The target is Protein enhancer of rudimentary.

Target sequence: MSHTILLVQPGARPETRTYCDYESVNECMEGVCKIYEEHLKRRNPNTPTITYDISQLFDFIDTLIDISCLVYQKSTNTYAPYNKDWIKEKIYVLLRQAAFSPNA

Starting nanobody, numbered sequentially rather than by an antibody scheme: EVQLLESGGGLVQPGGSLRLSCAASGFTFSEYTMSWVRQAPGKGPEWVSGIIGRRNLRYYARSVEGRFTISRDNSKNTLYLQMNSLRAEDTAVYYCAKQDVKSLADPGNGKSHRGQGTLVTVSS

Structure prediction before any mutation:
Amino acid sequence: MSHTILLVQPGARPETRTYCDYESVNECMEGVCKIYEEHLKRRNPNTPTITYDISQLFDFIDTLIDISCLVYQKSTNTYAPYNKDWIKEKIYVLLRQAAFSPNA
Amino acid sequence: EVQLLESGGGLVQPGGSLRLSCAASGFTFSEYTMSWVRQAPGKGPEWVSGIIGRRNLRYYARSVEGRFTISRDNSKNTLYLQMNSLRAEDTAVYYCAKQDVKSLADPGNGKSHRGQGTLVTVSS
Repeated sequence: MSHTILLVQPGARPETRTYCDYESVNECMEGVCKIYEEHLKRRNPNTPTITYDISQLFDFIDTLIDISCLVYQKSTNTYAPYNKDWIKEKIYVLLRQAAFSPNA
Repeated sequence: EVQLLESGGGLVQPGGSLRLSCAASGFTFSEYTMSWVRQAPGKGPEWVSGIIGRRNLRYYARSVEGRFTISRDNSKNTLYLQMNSLRAEDTAVYYCAKQDVKSLADPGNGKSHRGQGTLVTVSS
């Protein structure tokens, strides 16, 4: 498990900058999904169930002025930075991995 | 015990549509990621689509994106796959699968359960 810090700037104003920290990369990627889901809930308050495609999440990520994360590297005791494209790819890989797990 | 029963398969012409259903029981359906996996004759299994539990995040294999839509009705414990613009290469047995994963943060033990499958044949 790698401590992971998500850095987000939703709008052009610097005061919109925020961060969230997570105990793992997986929890951080779930956090990114939850940010979009809260956006959907605010836009659709009368809808009892939120449904969306991963392409909609990725489009939303593209509307943010900035998004990145810092992942703790135990081997070097440093945080490695990862950009928006890495975040999108990681979310897709995790979702696909969960759906098509190897035989145990 | 986990039970998954697929239905809705059949013979359809290229360009046609089918809707597959999967009745689920023996687990709290709404908490688990569900998926569709298909297996064409003489080939290994191919993941088709998935949908995360209570938040209904949908994602697809590139080969079916734009043509297939996964959905679930948690009140009926039922998973669906709407298949449009069908092609000959979509011919396969389609399996409903329960993943041992509730969220991205809980990757589970890598085990999955699947049903007996329903045959889809796309042929003129």

All structures and binding changes here are computed predictions, not experimental observations.

Predicted binding of the target deteriorates with alanine in place of the binder's Leu57, in CDR2. The leucine lies against target Tyr52, Ile54 and Leu95, whereas alanine reaches only Tyr52. Lost hydrophobic contact is the likely cost, and the starting design remains the incumbent.

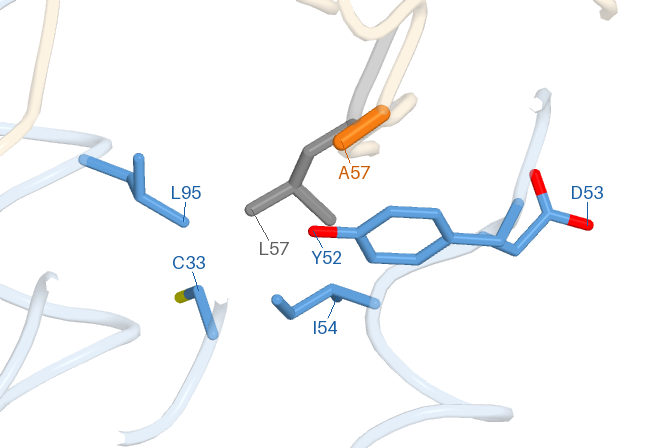
Alanine (orange) in place of binder Leu57 (gray), with target Tyr52, Ile54 and Leu95 among the residues in blue. Only one of the repeated predictions is pictured each time, with dashes for its possible hydrogen bonds; a bond that most other predictions lack is treated as absent in the text.

Aspartate in place of Glu31, in CDR1, is predicted to leave the binder about as able to bind. Neither acid keeps up a contact with the target, which may explain the indifference. Binder Arg55 stops packing against target Glu30, and the mutation is not kept.

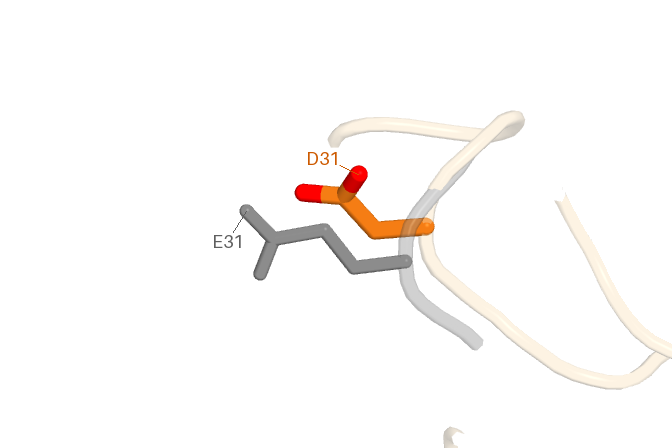
Aspartate in place of binder Glu31, with no target residue near enough to draw.

The variant with alanine in place of Leu104, in CDR3, is a weaker predicted binder than the incumbent. Leucine nestles among target Met29, Glu30, Leu94 and Leu95, and its backbone hydrogen-bonds to Glu30. The variant cannot be placed reliably and is dropped; a methyl group probably fills too little of this space between helices.

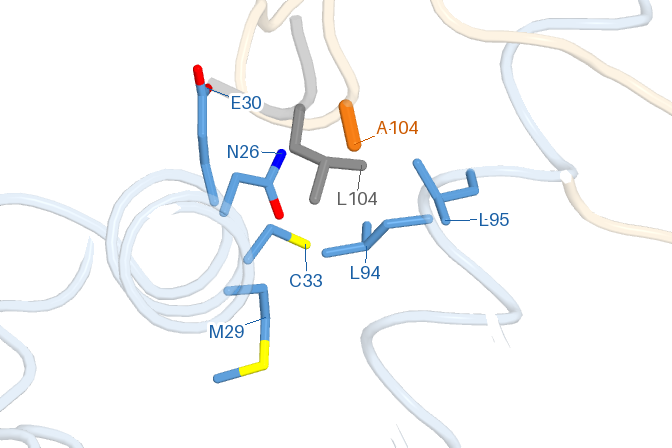
Alanine in place of binder Leu104, beside target Met29, Glu30, Leu94 and Leu95.

With glycine in place of Leu57 and aspartate in place of Ser103, the binder is expected to bind far more loosely, and its position becomes uncertain. Glycine removes a hydrophobic side chain, while aspartate puts negative charge where serine hydrogen-bonds to target Glu30. Either could hurt, and both are discarded.

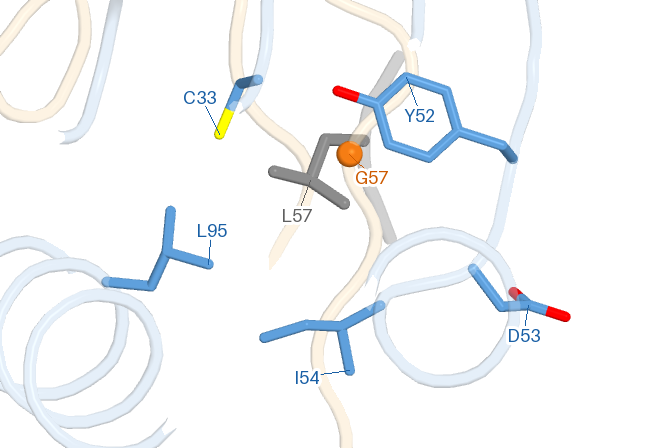
Glycine in place of binder Leu57, overlaid on the earlier pose near target Tyr52, Ile54 and Leu95.

Valine in place of binder Leu57, together with isoleucine in place of Leu104, seems to diminish predicted affinity sharply. No dependable pose emerges. Both replacements are hydrophobic but branch closer to the backbone, so shape may matter, though this step cannot say at which site. Both leucines stay.

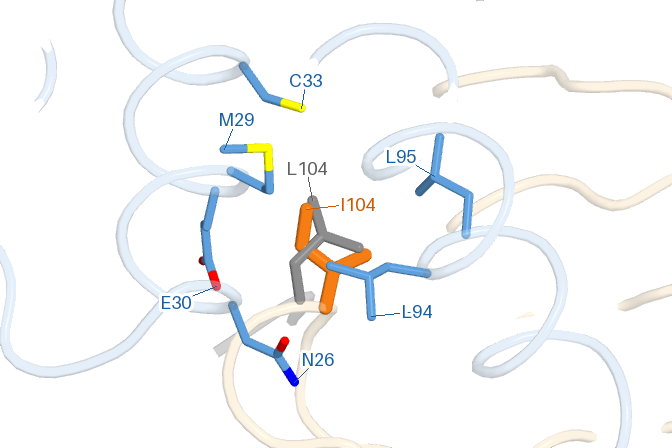
Isoleucine in place of binder Leu104, beside target Met29, Glu30, Leu94 and Leu95.

Modelled binding remains comparable with proline in place of Gly110, in the binder's CDR3. Glycine only grazes target Ser101, while proline rests on Ala98. Binder Trp47 and Lys111 gain contacts with target Tyr92 and Asn103, respectively, and binder Ser112 makes a backbone hydrogen bond to target Ser101. These additions bring no clear benefit, so glycine stays.

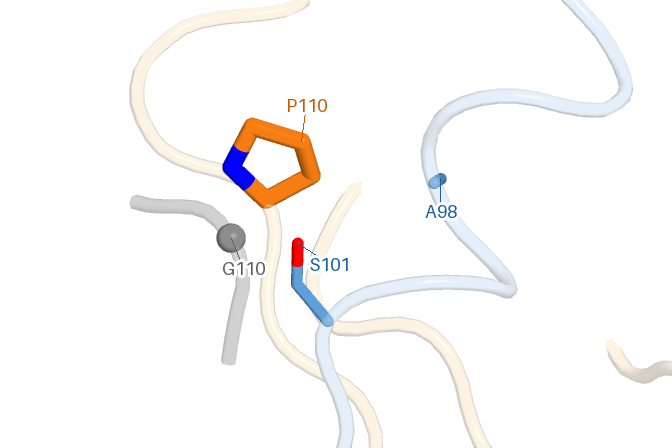
Proline in place of binder Gly110, near target Ala98 and Ser101.

Arginine in place of Ala105, in CDR3, is predicted to leave the binder similarly able to bind. Alanine touches target Glu27 and bonds through its backbone to Glu30. In the variant's different pose, arginine hydrogen-bonds to the backbone of target Pro48 and sits near the like-charged Lys41. The incumbent stands.

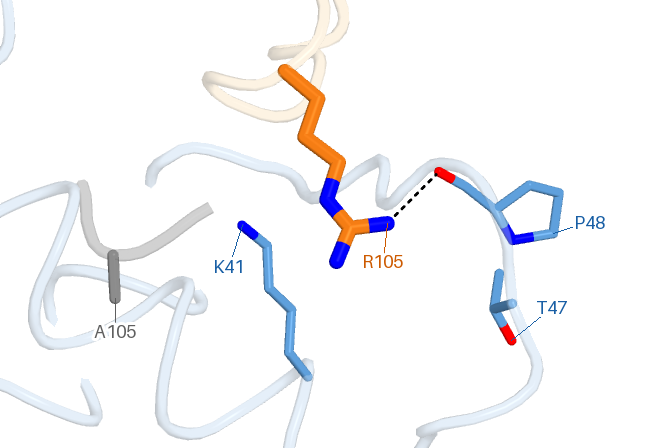
Arginine in place of binder Ala105, near target Lys41 and Pro48, with the old binder overlaid on the new pose.

The variant with tryptophan in place of Tyr59, in CDR2, is much like the incumbent in predicted binding. Either ring covers target Ile54, Leu95 and Ala99. Tyrosine's hydrogen bond to the Leu95 backbone disappears, and binder Arg55 gains contact with target Lys34. Aromatic packing may matter more than that bond, but tyrosine is retained.

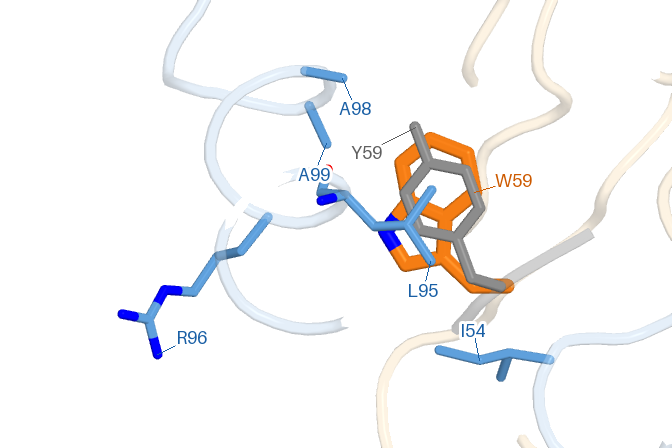
Tryptophan in place of binder Tyr59, beside target Ile54, Leu95 and Ala99.

Once it has leucine in place of Asn56 and tyrosine in place of Val101, the binder is expected to bind about as before. Leucine keeps the contact with target Thr51 and the bond to Tyr52, which runs between backbones, and adds Thr49. Tyrosine, like valine, meets only target Ala98. Neither is carried forward.

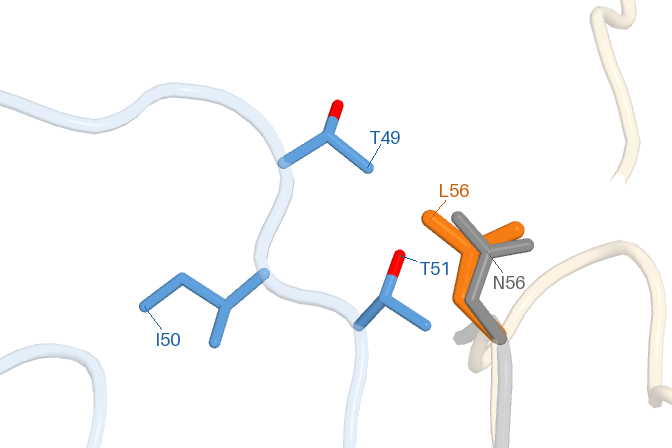
Leucine in place of binder Asn56, near target Thr49, Ile50 and Thr51.

Lysine in place of Arg55, in the binder's CDR2, seems to leave computed affinity intact. Arginine forms salt bridges with target Glu30 and Glu37. Lysine, in a different pose, pairs with target Asp59 and Asp62 and leans on Phe58, so the tie does not show that the two are interchangeable at one site. Arginine stays.

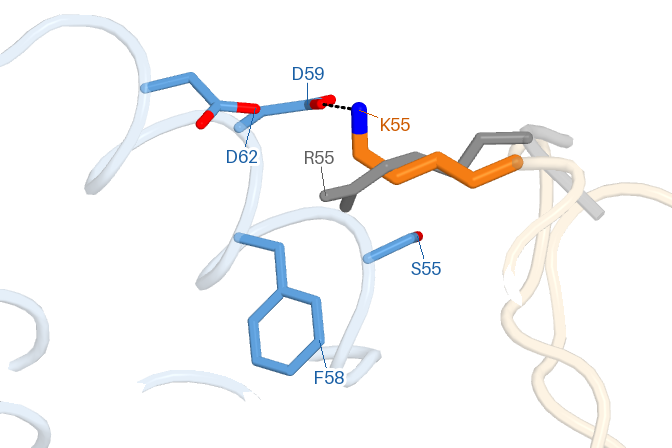
Lysine in place of binder Arg55, near target Phe58, Asp59 and Asp62, with the old binder overlaid on the new pose.

With histidine in place of binder Asn56 and phenylalanine in place of Leu104, predicted binding remains comparable. Histidine makes the same contacts as leucine at 56. Phenylalanine extends the packing to target Cys33 and Ile91 but loses the backbone bond to Glu30. The site apparently accepts a larger hydrophobe, though the pair is not adopted.

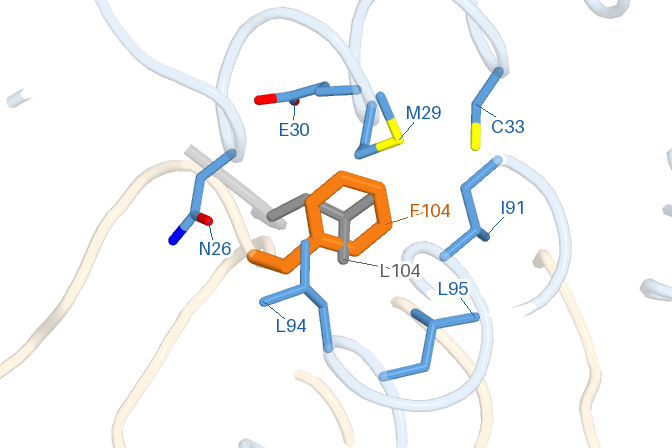
Phenylalanine in place of binder Leu104, among target Met29, Cys33, Ile91, Leu94 and Leu95.

Valine in place of Leu104 is predicted to leave the binder about as able to bind, and is not kept. Valine preserves leucine's contacts, suggesting that it has enough bulk where alanine does not. At target Glu30, binder Arg55 loses its packing and Ala105 trades a backbone bond for packing.

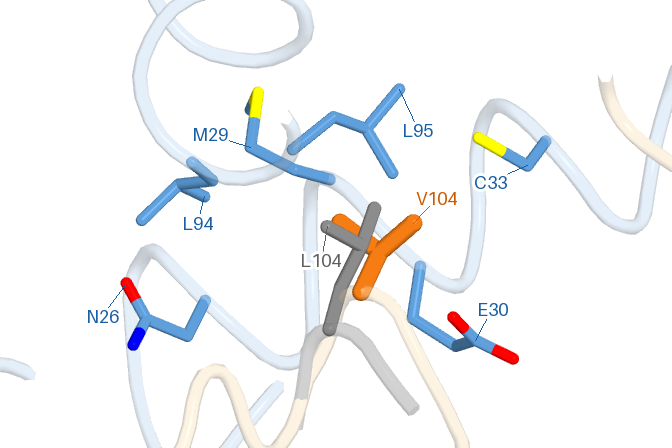
Valine in place of binder Leu104, beside target Met29, Glu30, Leu94 and Leu95.

The variant with serine in place of Ala105 is essentially no different from the incumbent in modelled binding. Serine keeps alanine's contacts and adds a hydrogen bond to target Glu30, perhaps worth little more than the bonds to water it replaces. Alanine remains.

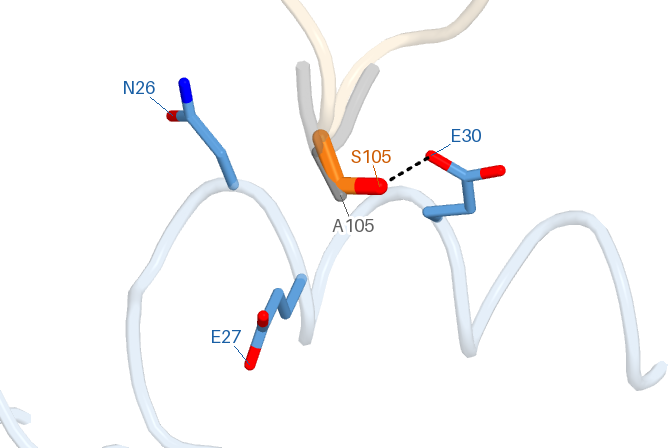
Serine in place of binder Ala105, near target Asn26, Glu27 and Glu30.

Once it has leucine in place of Ile52, in CDR2, the binder is predicted to bind far more tightly. Both isomers touch target Leu95, so the contacts do not explain the gain; leucine's branching may simply fit better. This variant becomes the incumbent.

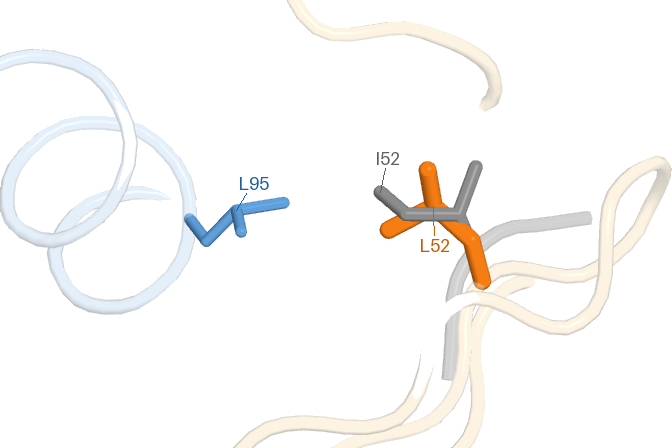
Leucine in place of binder Ile52, beside target Leu95.

Tyrosine in place of binder Asn56, with alanine in place of Leu104, seems to diminish predicted affinity greatly. Tyrosine makes the contacts seen with leucine and histidine at 56, but alanine merely brushes target Leu94. The earlier single alanine mutation points to position 104 as a likely contributor. Neither change is kept.

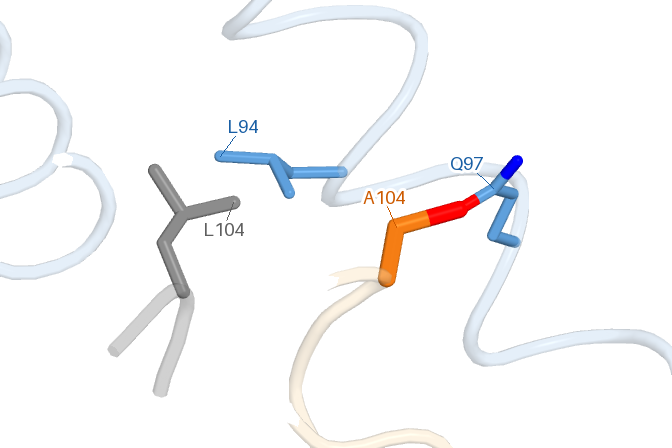
Alanine in place of binder Leu104, near target Leu94 and Gln97, with the old binder overlaid on the new pose.

With methionine in place of binder Leu57 and glutamine in place of Leu104, computed binding deteriorates severely. The pose shifts: methionine keeps leucine's partners and adds target Cys33, but glutamine finds no lasting contact. Binder Val101 and Ala105 also leave target Ala98 and Glu27. A polar amide plausibly suits the largely hydrophobic site poorly, although methionine's part is not isolated. The incumbent stands.

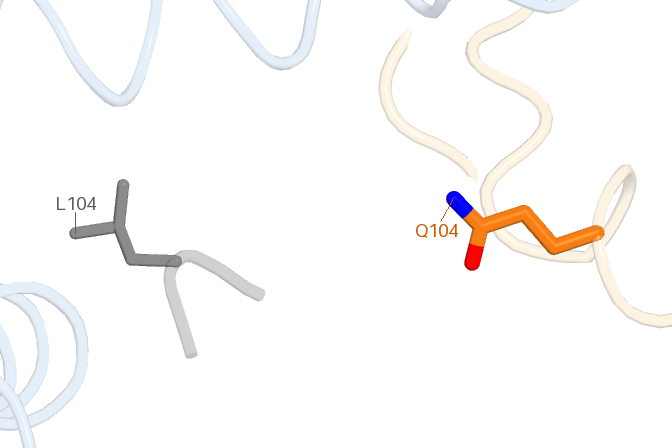
Glutamine in place of binder Leu104, with the old binder overlaid on the new pose and no target residue near enough to draw.

Lysine in place of Arg58, in CDR2, and arginine in place of Gln99, in CDR3, are predicted to leave the binder better able to bind. Lysine keeps the backbone bonds to target Tyr52 and Ile54 but loses the salt bridge to Asp53. Where glutamine rests on target Ala99, arginine also reaches Phe100 and hydrogen-bonds to the backbone of Gln97, Ala98 and Ala99, a helix end whose carbonyls should suit a positive charge.

Elsewhere, binder Ser35 gains a hydrogen bond to target Ala99, binder Arg55 nears the target's like-charged Lys34, and binder Asn56, Tyr60 and Leu104 lose hydrogen bonds. Neither mutation can be credited alone, and both enter the incumbent.

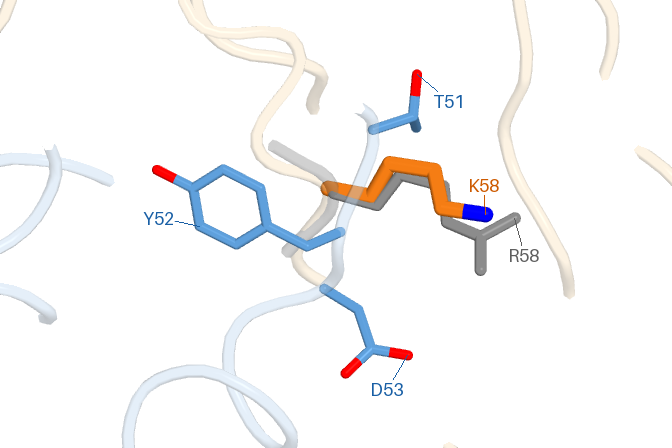
Lysine in place of binder Arg58, beside target Thr51, Tyr52 and Asp53.

The variant with arginine in place of Tyr59 and serine in place of Gly110 is a far weaker predicted binder than the incumbent, and has no trustworthy pose. Tyrosine covers target Ile54, Leu95 and Ala99, while glycine only skims target Ser101 and Ala104. Charge on the hydrophobic patch is a plausible but unisolated cause. Both mutations are dropped.

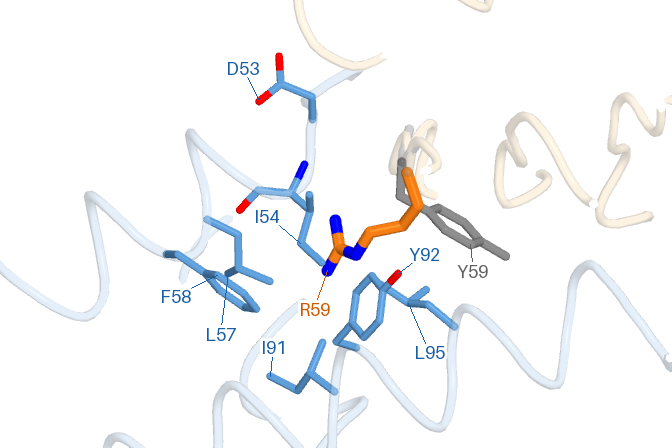
Arginine in place of binder Tyr59, overlaid on the earlier pose near target Ile54, Tyr92 and Leu95.

The best design overall carries Leu52, Lys58 and Arg99. It is predicted to bind far better than the start, with a confidently modelled interface.

Final sequence: EVQLLESGGGLVQPGGSLRLSCAASGFTFSEYTMSWVRQAPGKGPEWVSGILGRRNLKYYARSVEGRFTISRDNSKNTLYLQMNSLRAEDTAVYYCAKRDVKSLADPGNGKSHRGQGTLVTVSS

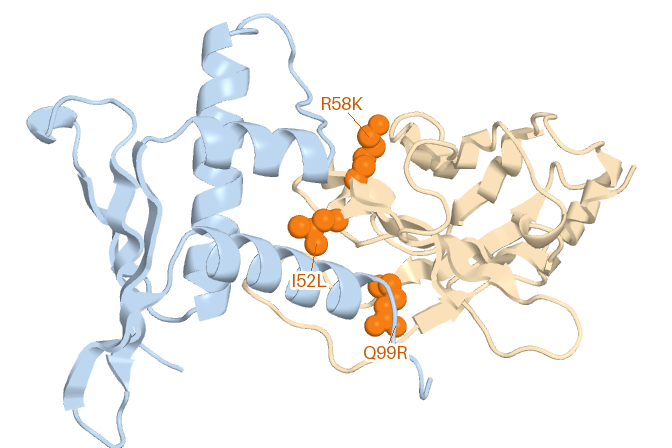
The final complex, with the target pale blue, the binder pale orange and the side chains changed from the start as orange spheres.

The predictions favor a binder that covers the hydrophobic surface around target Leu95. That means leucine at binder positions 52 and 57, an aromatic ring at 59, and a hydrophobe larger than alanine at 104, where leucine, valine and, in a paired change, phenylalanine all serve.

Around this core, the favored design pairs the backbone of binder residues 56 and 58 with target Tyr52 and Ile54, and sets binder Arg55 against target Glu30 and Glu37. Binder Arg99, favored together with Lys58, caps the helix ending at target Ala99.

The predictions argue against trimming binder Leu57 or Leu104 to alanine, or exchanging them together for valine and isoleucine. Less certainly, since these come from paired changes, they disfavor a polar residue at 104, an acid at 103 and a positive charge at 59. Extra contacts from binder positions 56, 105 and 110 bring no clear predicted gain.